# A nanobody against a Sphingomonadales TIGR01244 family protein

The binder covers a patch of helices, loops and strands on a TIGR01244 family protein from Sphingomonadales, a surface that mixes charged, small polar and nonpolar side chains. All structures and binding effects here are computed predictions, however plausible, and none is measured.

Target: MTICKHLSPNLAVRPQLGPAEIGELAAQGFKGIINARPDDEEPGQPKSSELEAEANRHGLAYTHIPVIPGQATPDDGIRFAEALRQCDGKVISFCRSGARAASLWELAGKPQ

Starting nanobody: EVQLVESGGGLVQAGGSLRLSCVASGITLEGSFNAWYRQPPGNERDWVATIFDDLTDYADSVKGRFTVSRDNAKNTLYLQMNSLEPEDTATYYCWDQRNRIWGQGTLVTVSS

Numbering runs sequentially along each chain, without an antibody scheme. Each candidate is compared with the template, the best design so far. Replacements are always in the binder, and the residues they contact are the target's.

## CDR2 and its neighbouring loops

In CDR2, Asp54 forms a salt bridge with the target's Lys5, while Asp57 pairs with Arg96 and both hydrogen-bonds to and rests on Ser97. How do aspartate 54 to phenylalanine and aspartate 57 to glutamate alter the interaction?

Result: The predicted interaction is greatly diminished. Phe54 lies against Lys5 without a salt bridge, and Glu57 switches to the target's Arg100. The binder's Ser32 gains a hydrogen bond, but its Tyr58 and Gln97 each lose one. The longer acid may overshoot its original partners.

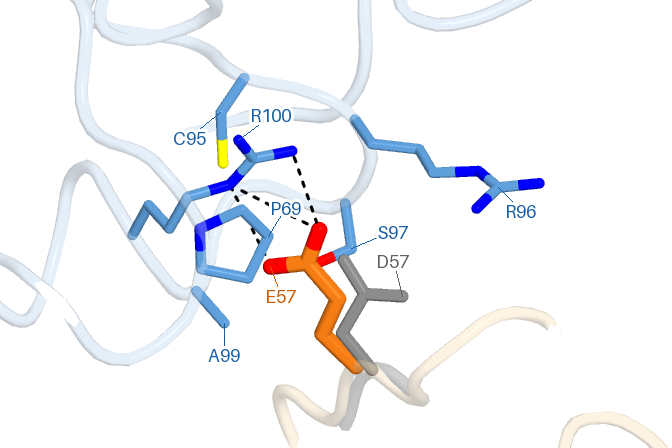
Aspartate 57 to glutamate near the target's Arg96, Ser97 and Arg100, with the old side chain gray, the new one orange and the target blue. Here and below, any dashes link polar atoms that lie close in one sampled model; a bond that most other predictions lack is treated as absent in the text.

Leu55 in CDR2 touches Lys5 and Ala99, and Gln97 in CDR3 hydrogen-bonds to Ser103 and Glu106 while leaning on Leu107. Do leucine 55 to methionine and glutamine 97 to glutamate improve, impair or maintain binding?

Result: They likely impair it severely, and no reliable pose emerges. Glutamate lacks the amide's hydrogen-bond donor and could repel the target's Glu106, though methionine may contribute.

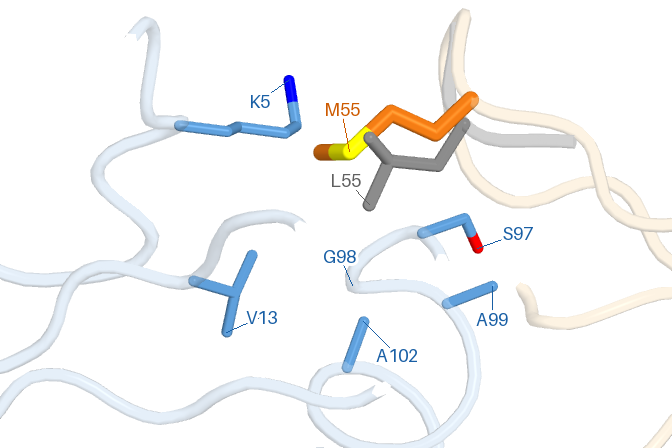
Leucine 55 to methionine, overlaid on the template's pose near the target's Lys5 and Ala99.

In CDR2, Phe52 sits against Ala102 and Trp105, and Asp53 pairs with Lys5. Do phenylalanine 52 to asparagine and aspartate 53 to lysine undermine what the template does well?

Result: Yes, predicted binding falls sharply, and the placement is uncertain. Plausibly, a nonpolar patch loses its cover while two lysines are brought together.

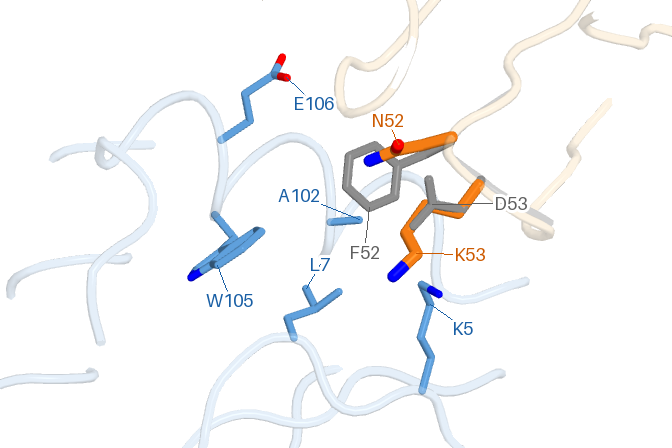
Phenylalanine 52 to asparagine and aspartate 53 to lysine, overlaid on the template's pose near the target's Lys5, Ala102 and Trp105.

Phe33 in CDR1 rests on Ser103 and bonds to Glu106 through its backbone, while Asp57 holds Arg96 and Ser97. Is binding diminished by phenylalanine 33 to serine with aspartate 57 to threonine?

Result: Yes, heavily in the prediction, which settles on no clear pose. Lost bulk at 33 and lost charge at 57 could each be responsible.

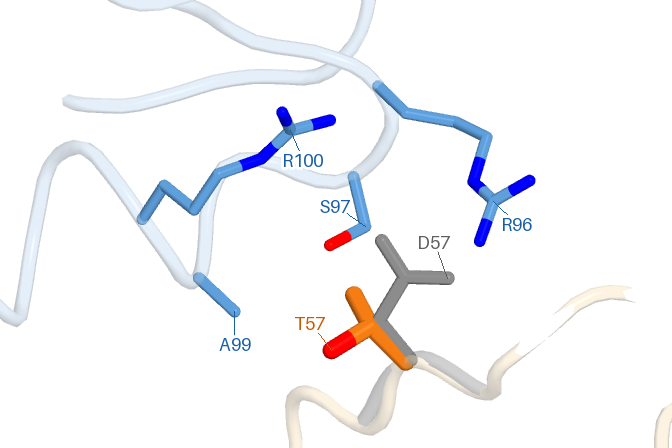
Aspartate 57 to threonine, overlaid on the template's pose near the target's Arg96 and Ser97.

Thr28 in CDR1 has no lasting contact, and Leu55 touches Lys5 and Ala99. How do threonine 28 to isoleucine and leucine 55 to isoleucine alter the interaction?

Result: The modelled interaction is enhanced, and this candidate becomes the template. Ile55 adds Ser97 to its contacts, while Ile28 remains unengaged. The binder's Phe52 now reaches Leu7, and its Ser32 bonds to Glu106. Branching nearer the backbone may fit position 55 better, but neither replacement is tested alone.

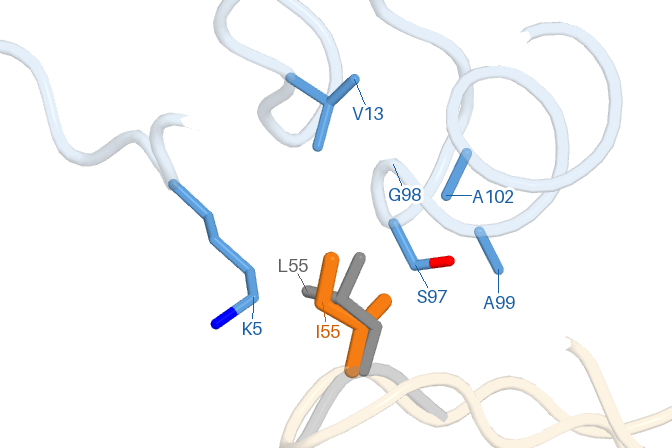
Leucine 55 to isoleucine near the target's Lys5, Ser97 and Ala99.

## CDR3 and the target's charged side chains

The backbone of Gly31 in CDR1 bonds to Lys110, and Gln97 engages Ser103, Glu106 and Leu107. Do glycine 31 to serine and glutamine 97 to methionine improve, impair or maintain binding?

Result: They likely impair it greatly, leaving the pose unresolved. Methionine has roughly glutamine's reach but cannot supply its hydrogen bonds, a possible cause.

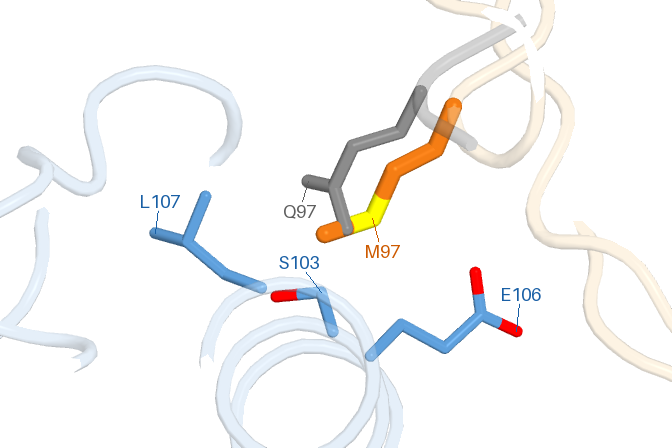
Glutamine 97 to methionine near the target's Ser103, Glu106 and Leu107.

Asp57 holds Arg96 and Ser97. Arg98 in CDR3 bonds to Glu106 through its backbone and lies near the similarly charged Lys110. Do aspartate 57 to tryptophan and arginine 98 to asparagine undermine the template?

Result: Yes, the candidate is predicted to fare far worse and has no dependable pose. A bulky, neutral ring probably fits poorly where a small acid sat.

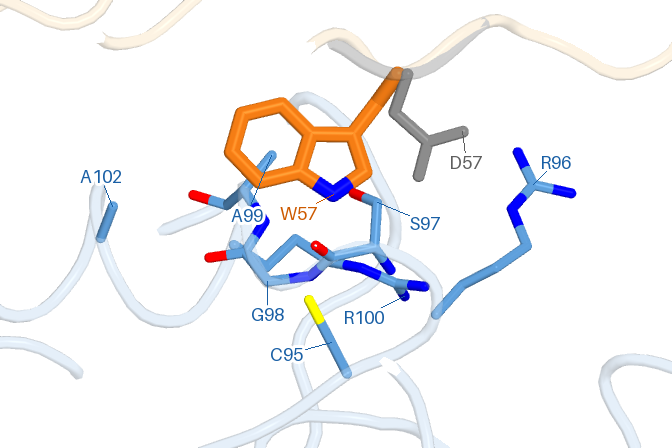
Aspartate 57 to tryptophan, overlaid on the template's pose near the target's Arg96, Ser97 and Arg100.

Asp53 pairs with Lys5, and Arg98 still sits by Glu106 and Lys110. Is binding diminished by aspartate 53 to glutamate with arginine 98 to glycine?

Result: No; predicted binding is enhanced, and both replacements enter the template. Glu53 keeps the salt bridge, and Gly98 keeps the backbone bond to Glu106. Removing a positive charge beside the target's Lys110 may relieve repulsion.

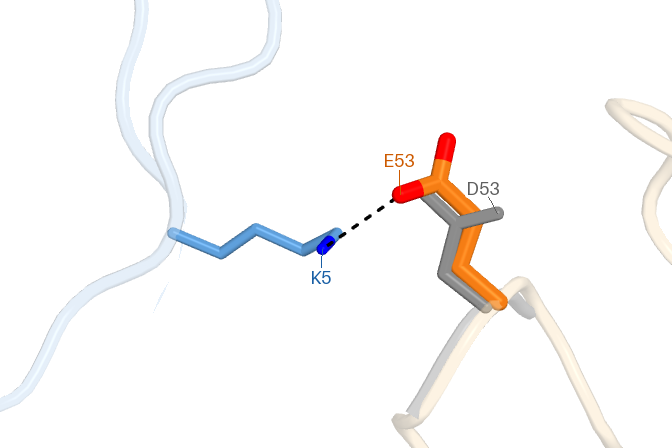
Aspartate 53 to glutamate beside the target's Lys5.

Ile55 touches Lys5, Ser97 and Ala99, and Gln97 bonds to Ser103 and Glu106. How do isoleucine 55 to leucine and glutamine 97 to asparagine alter the interaction?

Result: The computed interaction is much diminished, with no trustworthy pose. Leucine gave a defined pose in the starting design, so suspicion falls on asparagine, whose amide may not reach far enough.

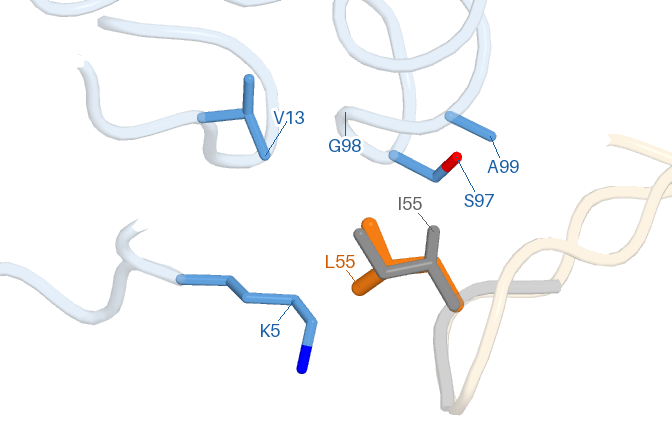
Isoleucine 55 to leucine near the target's Lys5, Ser97 and Ala99.

## CDR1 and CDR2, from Lys5 to Lys110 of the target

Ile55 and Asp57 both touch the target's Ser97, with Asp57 also holding Arg96. Do isoleucine 55 to leucine and aspartate 57 to glutamate improve, impair or maintain binding?

Result: They likely impair it. Leu55 touches the target's Gly98 instead of Ser97, and Glu57 again turns to the target's Arg100. Charge alone seems insufficient at 57.

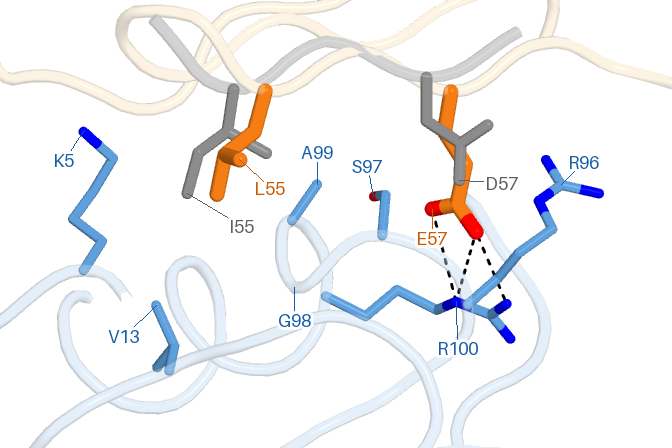
Isoleucine 55 to leucine and aspartate 57 to glutamate near the target's Lys5, Arg96, Ser97 and Arg100.

Gly31 bonds to Lys110, and Glu53 pairs with Lys5. Do glycine 31 to valine and glutamate 53 to lysine undermine the template?

Result: Yes, predicted binding drops steeply, and the pose is in doubt. Charge reversal opposite the target's Lys5 is a likely cause, although valine could also strain CDR1.

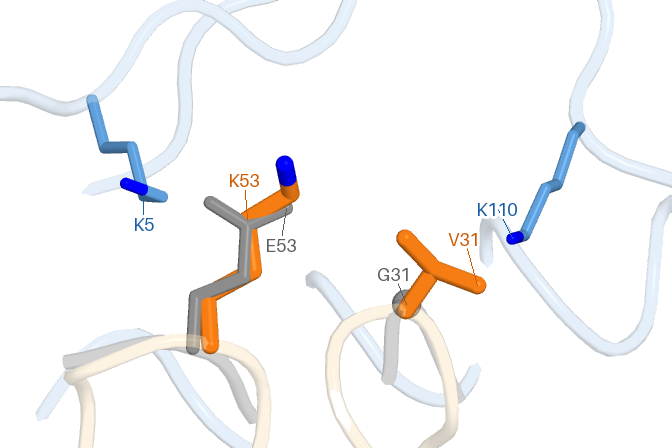
Glycine 31 to valine and glutamate 53 to lysine, overlaid on the template's pose near the target's Lys110 and Lys5.

Gly31 bonds to Lys110, and Thr50 in CDR2 only grazes Ala99. Is binding diminished by glycine 31 to serine with threonine 50 to asparagine?

Result: No, predicted binding is about the same, and the template stays. Ser31 keeps the backbone bond, and Asn50 remains marginal. This tolerance of serine suggests that methionine 97 drove the earlier loss.

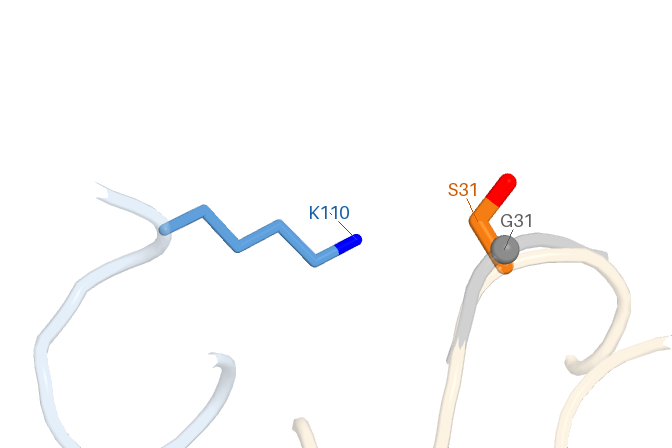
Glycine 31 to serine beside the target's Lys110.

In CDR2, Phe52 spans Leu7, Ala102 and Trp105, and the backbone of Tyr58 bonds to Arg96. How do phenylalanine 52 to leucine and tyrosine 58 to glycine alter the interaction?

Result: The predicted interaction is greatly diminished. Leu52 reaches only Ala102, though Gly58 keeps its backbone bond. The binder's Ile55, Gln97 and Gly98 each lose a contact. A smaller side chain at 52 and a more flexible backbone at 58 may both loosen the fit.

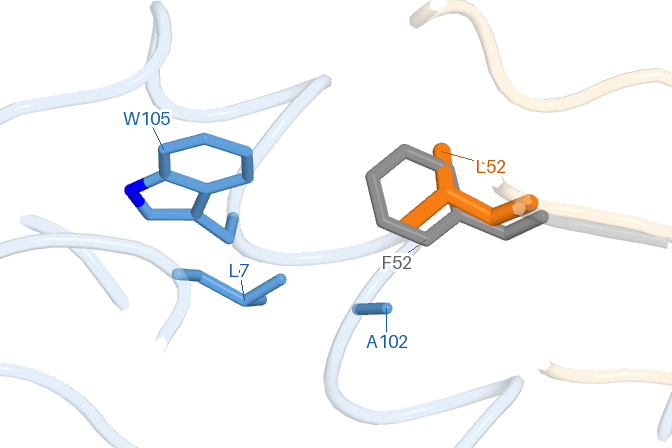
Phenylalanine 52 to leucine near the target's Leu7, Ala102 and Trp105.

Ser32 in CDR1 bonds to Glu106, and Asp57 holds Arg96 and Ser97. Do serine 32 to arginine and aspartate 57 to isoleucine improve, impair or maintain binding?

Result: They likely impair it badly, and no convincing pose appears. Isoleucine cannot form aspartate's polar contacts, and arginine may crowd CDR1.

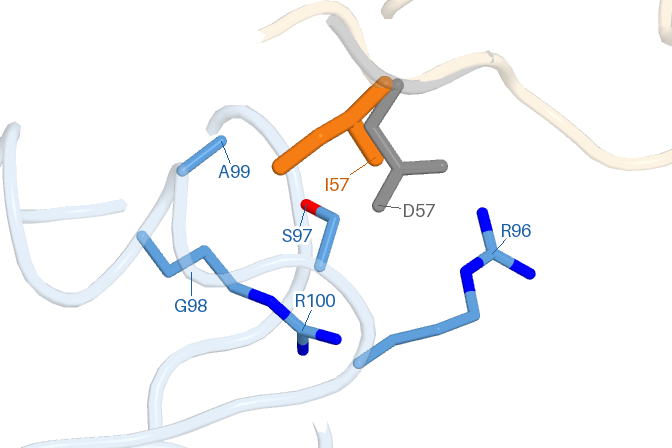
Aspartate 57 to isoleucine, overlaid on the template's pose near the target's Arg96 and Ser97.

Gly31 meets Lys110, and Asp57 meets Arg96 and Ser97. Do glycine 31 to alanine and aspartate 57 to glycine undermine the template?

Result: Yes, modelled binding is far weaker, with an uncertain pose. Since position 31 accepts serine, the missing acid is the likelier cause.

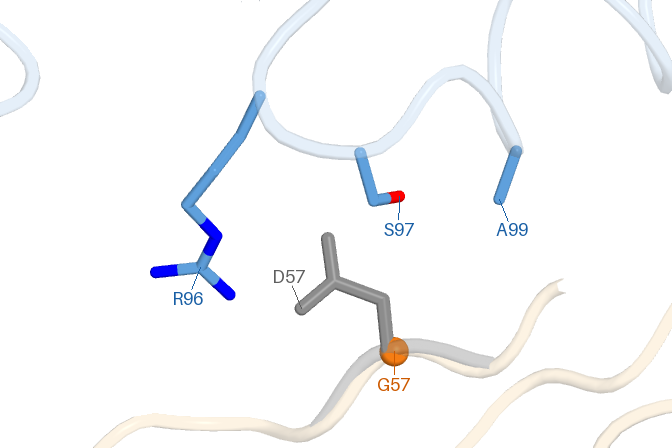
Aspartate 57 to glycine, overlaid on the template's pose near the target's Arg96, Ser97 and Ala99.

Ile28 makes no steady contact, and Glu53 pairs with Lys5. Is binding diminished by isoleucine 28 to threonine with glutamate 53 to aspartate?

Result: No, predicted binding is essentially undiminished, and the template is retained. Thr28 stays unengaged, and Asp53 keeps the salt bridge. These reversions suggest that the earlier gains came mainly from the binder's Ile55 and Gly98.

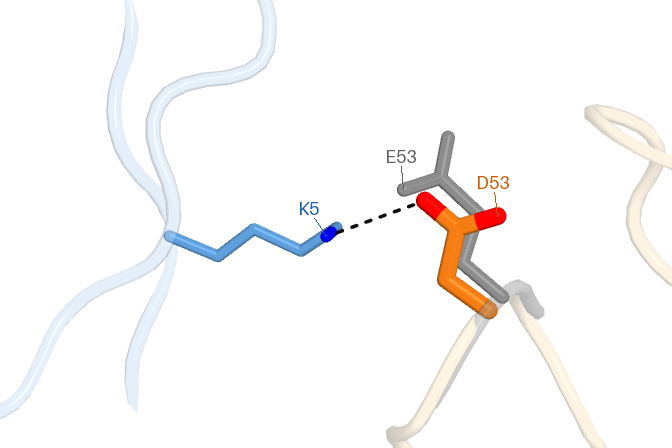
Glutamate 53 to aspartate beside the target's Lys5.

Ser32 bonds to Glu106, while Phe33 rests on Ala99 and Ser103 and bonds to Glu106 through its backbone. How do serine 32 to histidine and phenylalanine 33 to leucine alter the interaction?

Result: The predicted interaction is enhanced, and both replacements are kept. His32 only brushes Glu106, and Leu33 gives up Ala99 while keeping its other contacts. These contacts do not explain the gain.

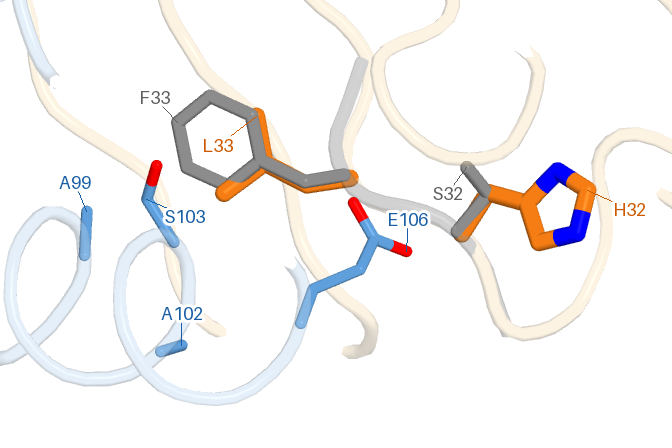
Serine 32 to histidine and phenylalanine 33 to leucine near the target's Ala99, Ser103 and Glu106.

## The whole interface

This last candidate is the best overall, with a confidently modelled interface and far better predicted binding than the start. It carries Ile28, His32, Leu33, Glu53, Ile55 and Gly98.

Final nanobody: EVQLVESGGGLVQAGGSLRLSCVASGIILEGHLNAWYRQPPGNERDWVATIFEDITDYADSVKGRFTVSRDNAKNTLYLQMNSLEPEDTATYYCWDQGNRIWGQGTLVTVSS

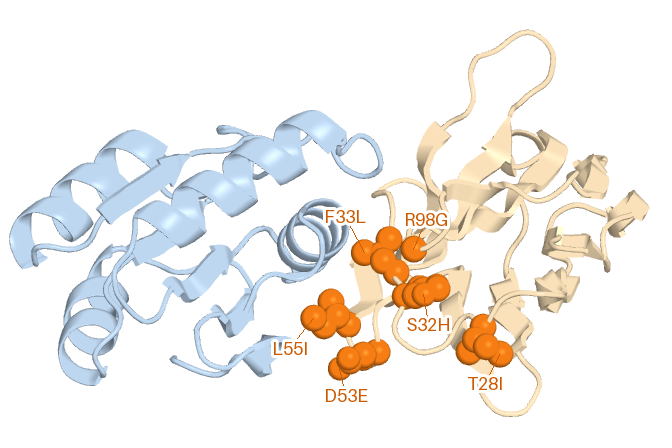
The final complex, with the target pale blue, the binder pale orange and side chains that differ from the start as orange spheres.

The predictions favor acids facing the target's Lys5 and Arg96: aspartate or glutamate at binder position 53, and aspartate at 54 and 57. They favor glutamine at 97 for bonding to the target's Ser103 and Glu106. Every candidate that changes 57 or 97 fares worse, though always with a second replacement.

For packing, they favor phenylalanine at 52 over the target's Leu7 and Ala102, isoleucine at 55 by its Ser97 and Ala99, and leucine at 33, together with histidine at 32, by its Ser103. Binder positions 31 and 98 contribute through their backbones, and small residues suit them. The framework's Tyr37 and Trp47 cover the target's Gly70, and its Asp60 pairs with Arg96, but none is varied.

The predictions argue against positive charge opposite the target's Lys5 or Lys110, shrinking the binder's Phe52, and changing the length or chemistry of its Asp57 or Gln97.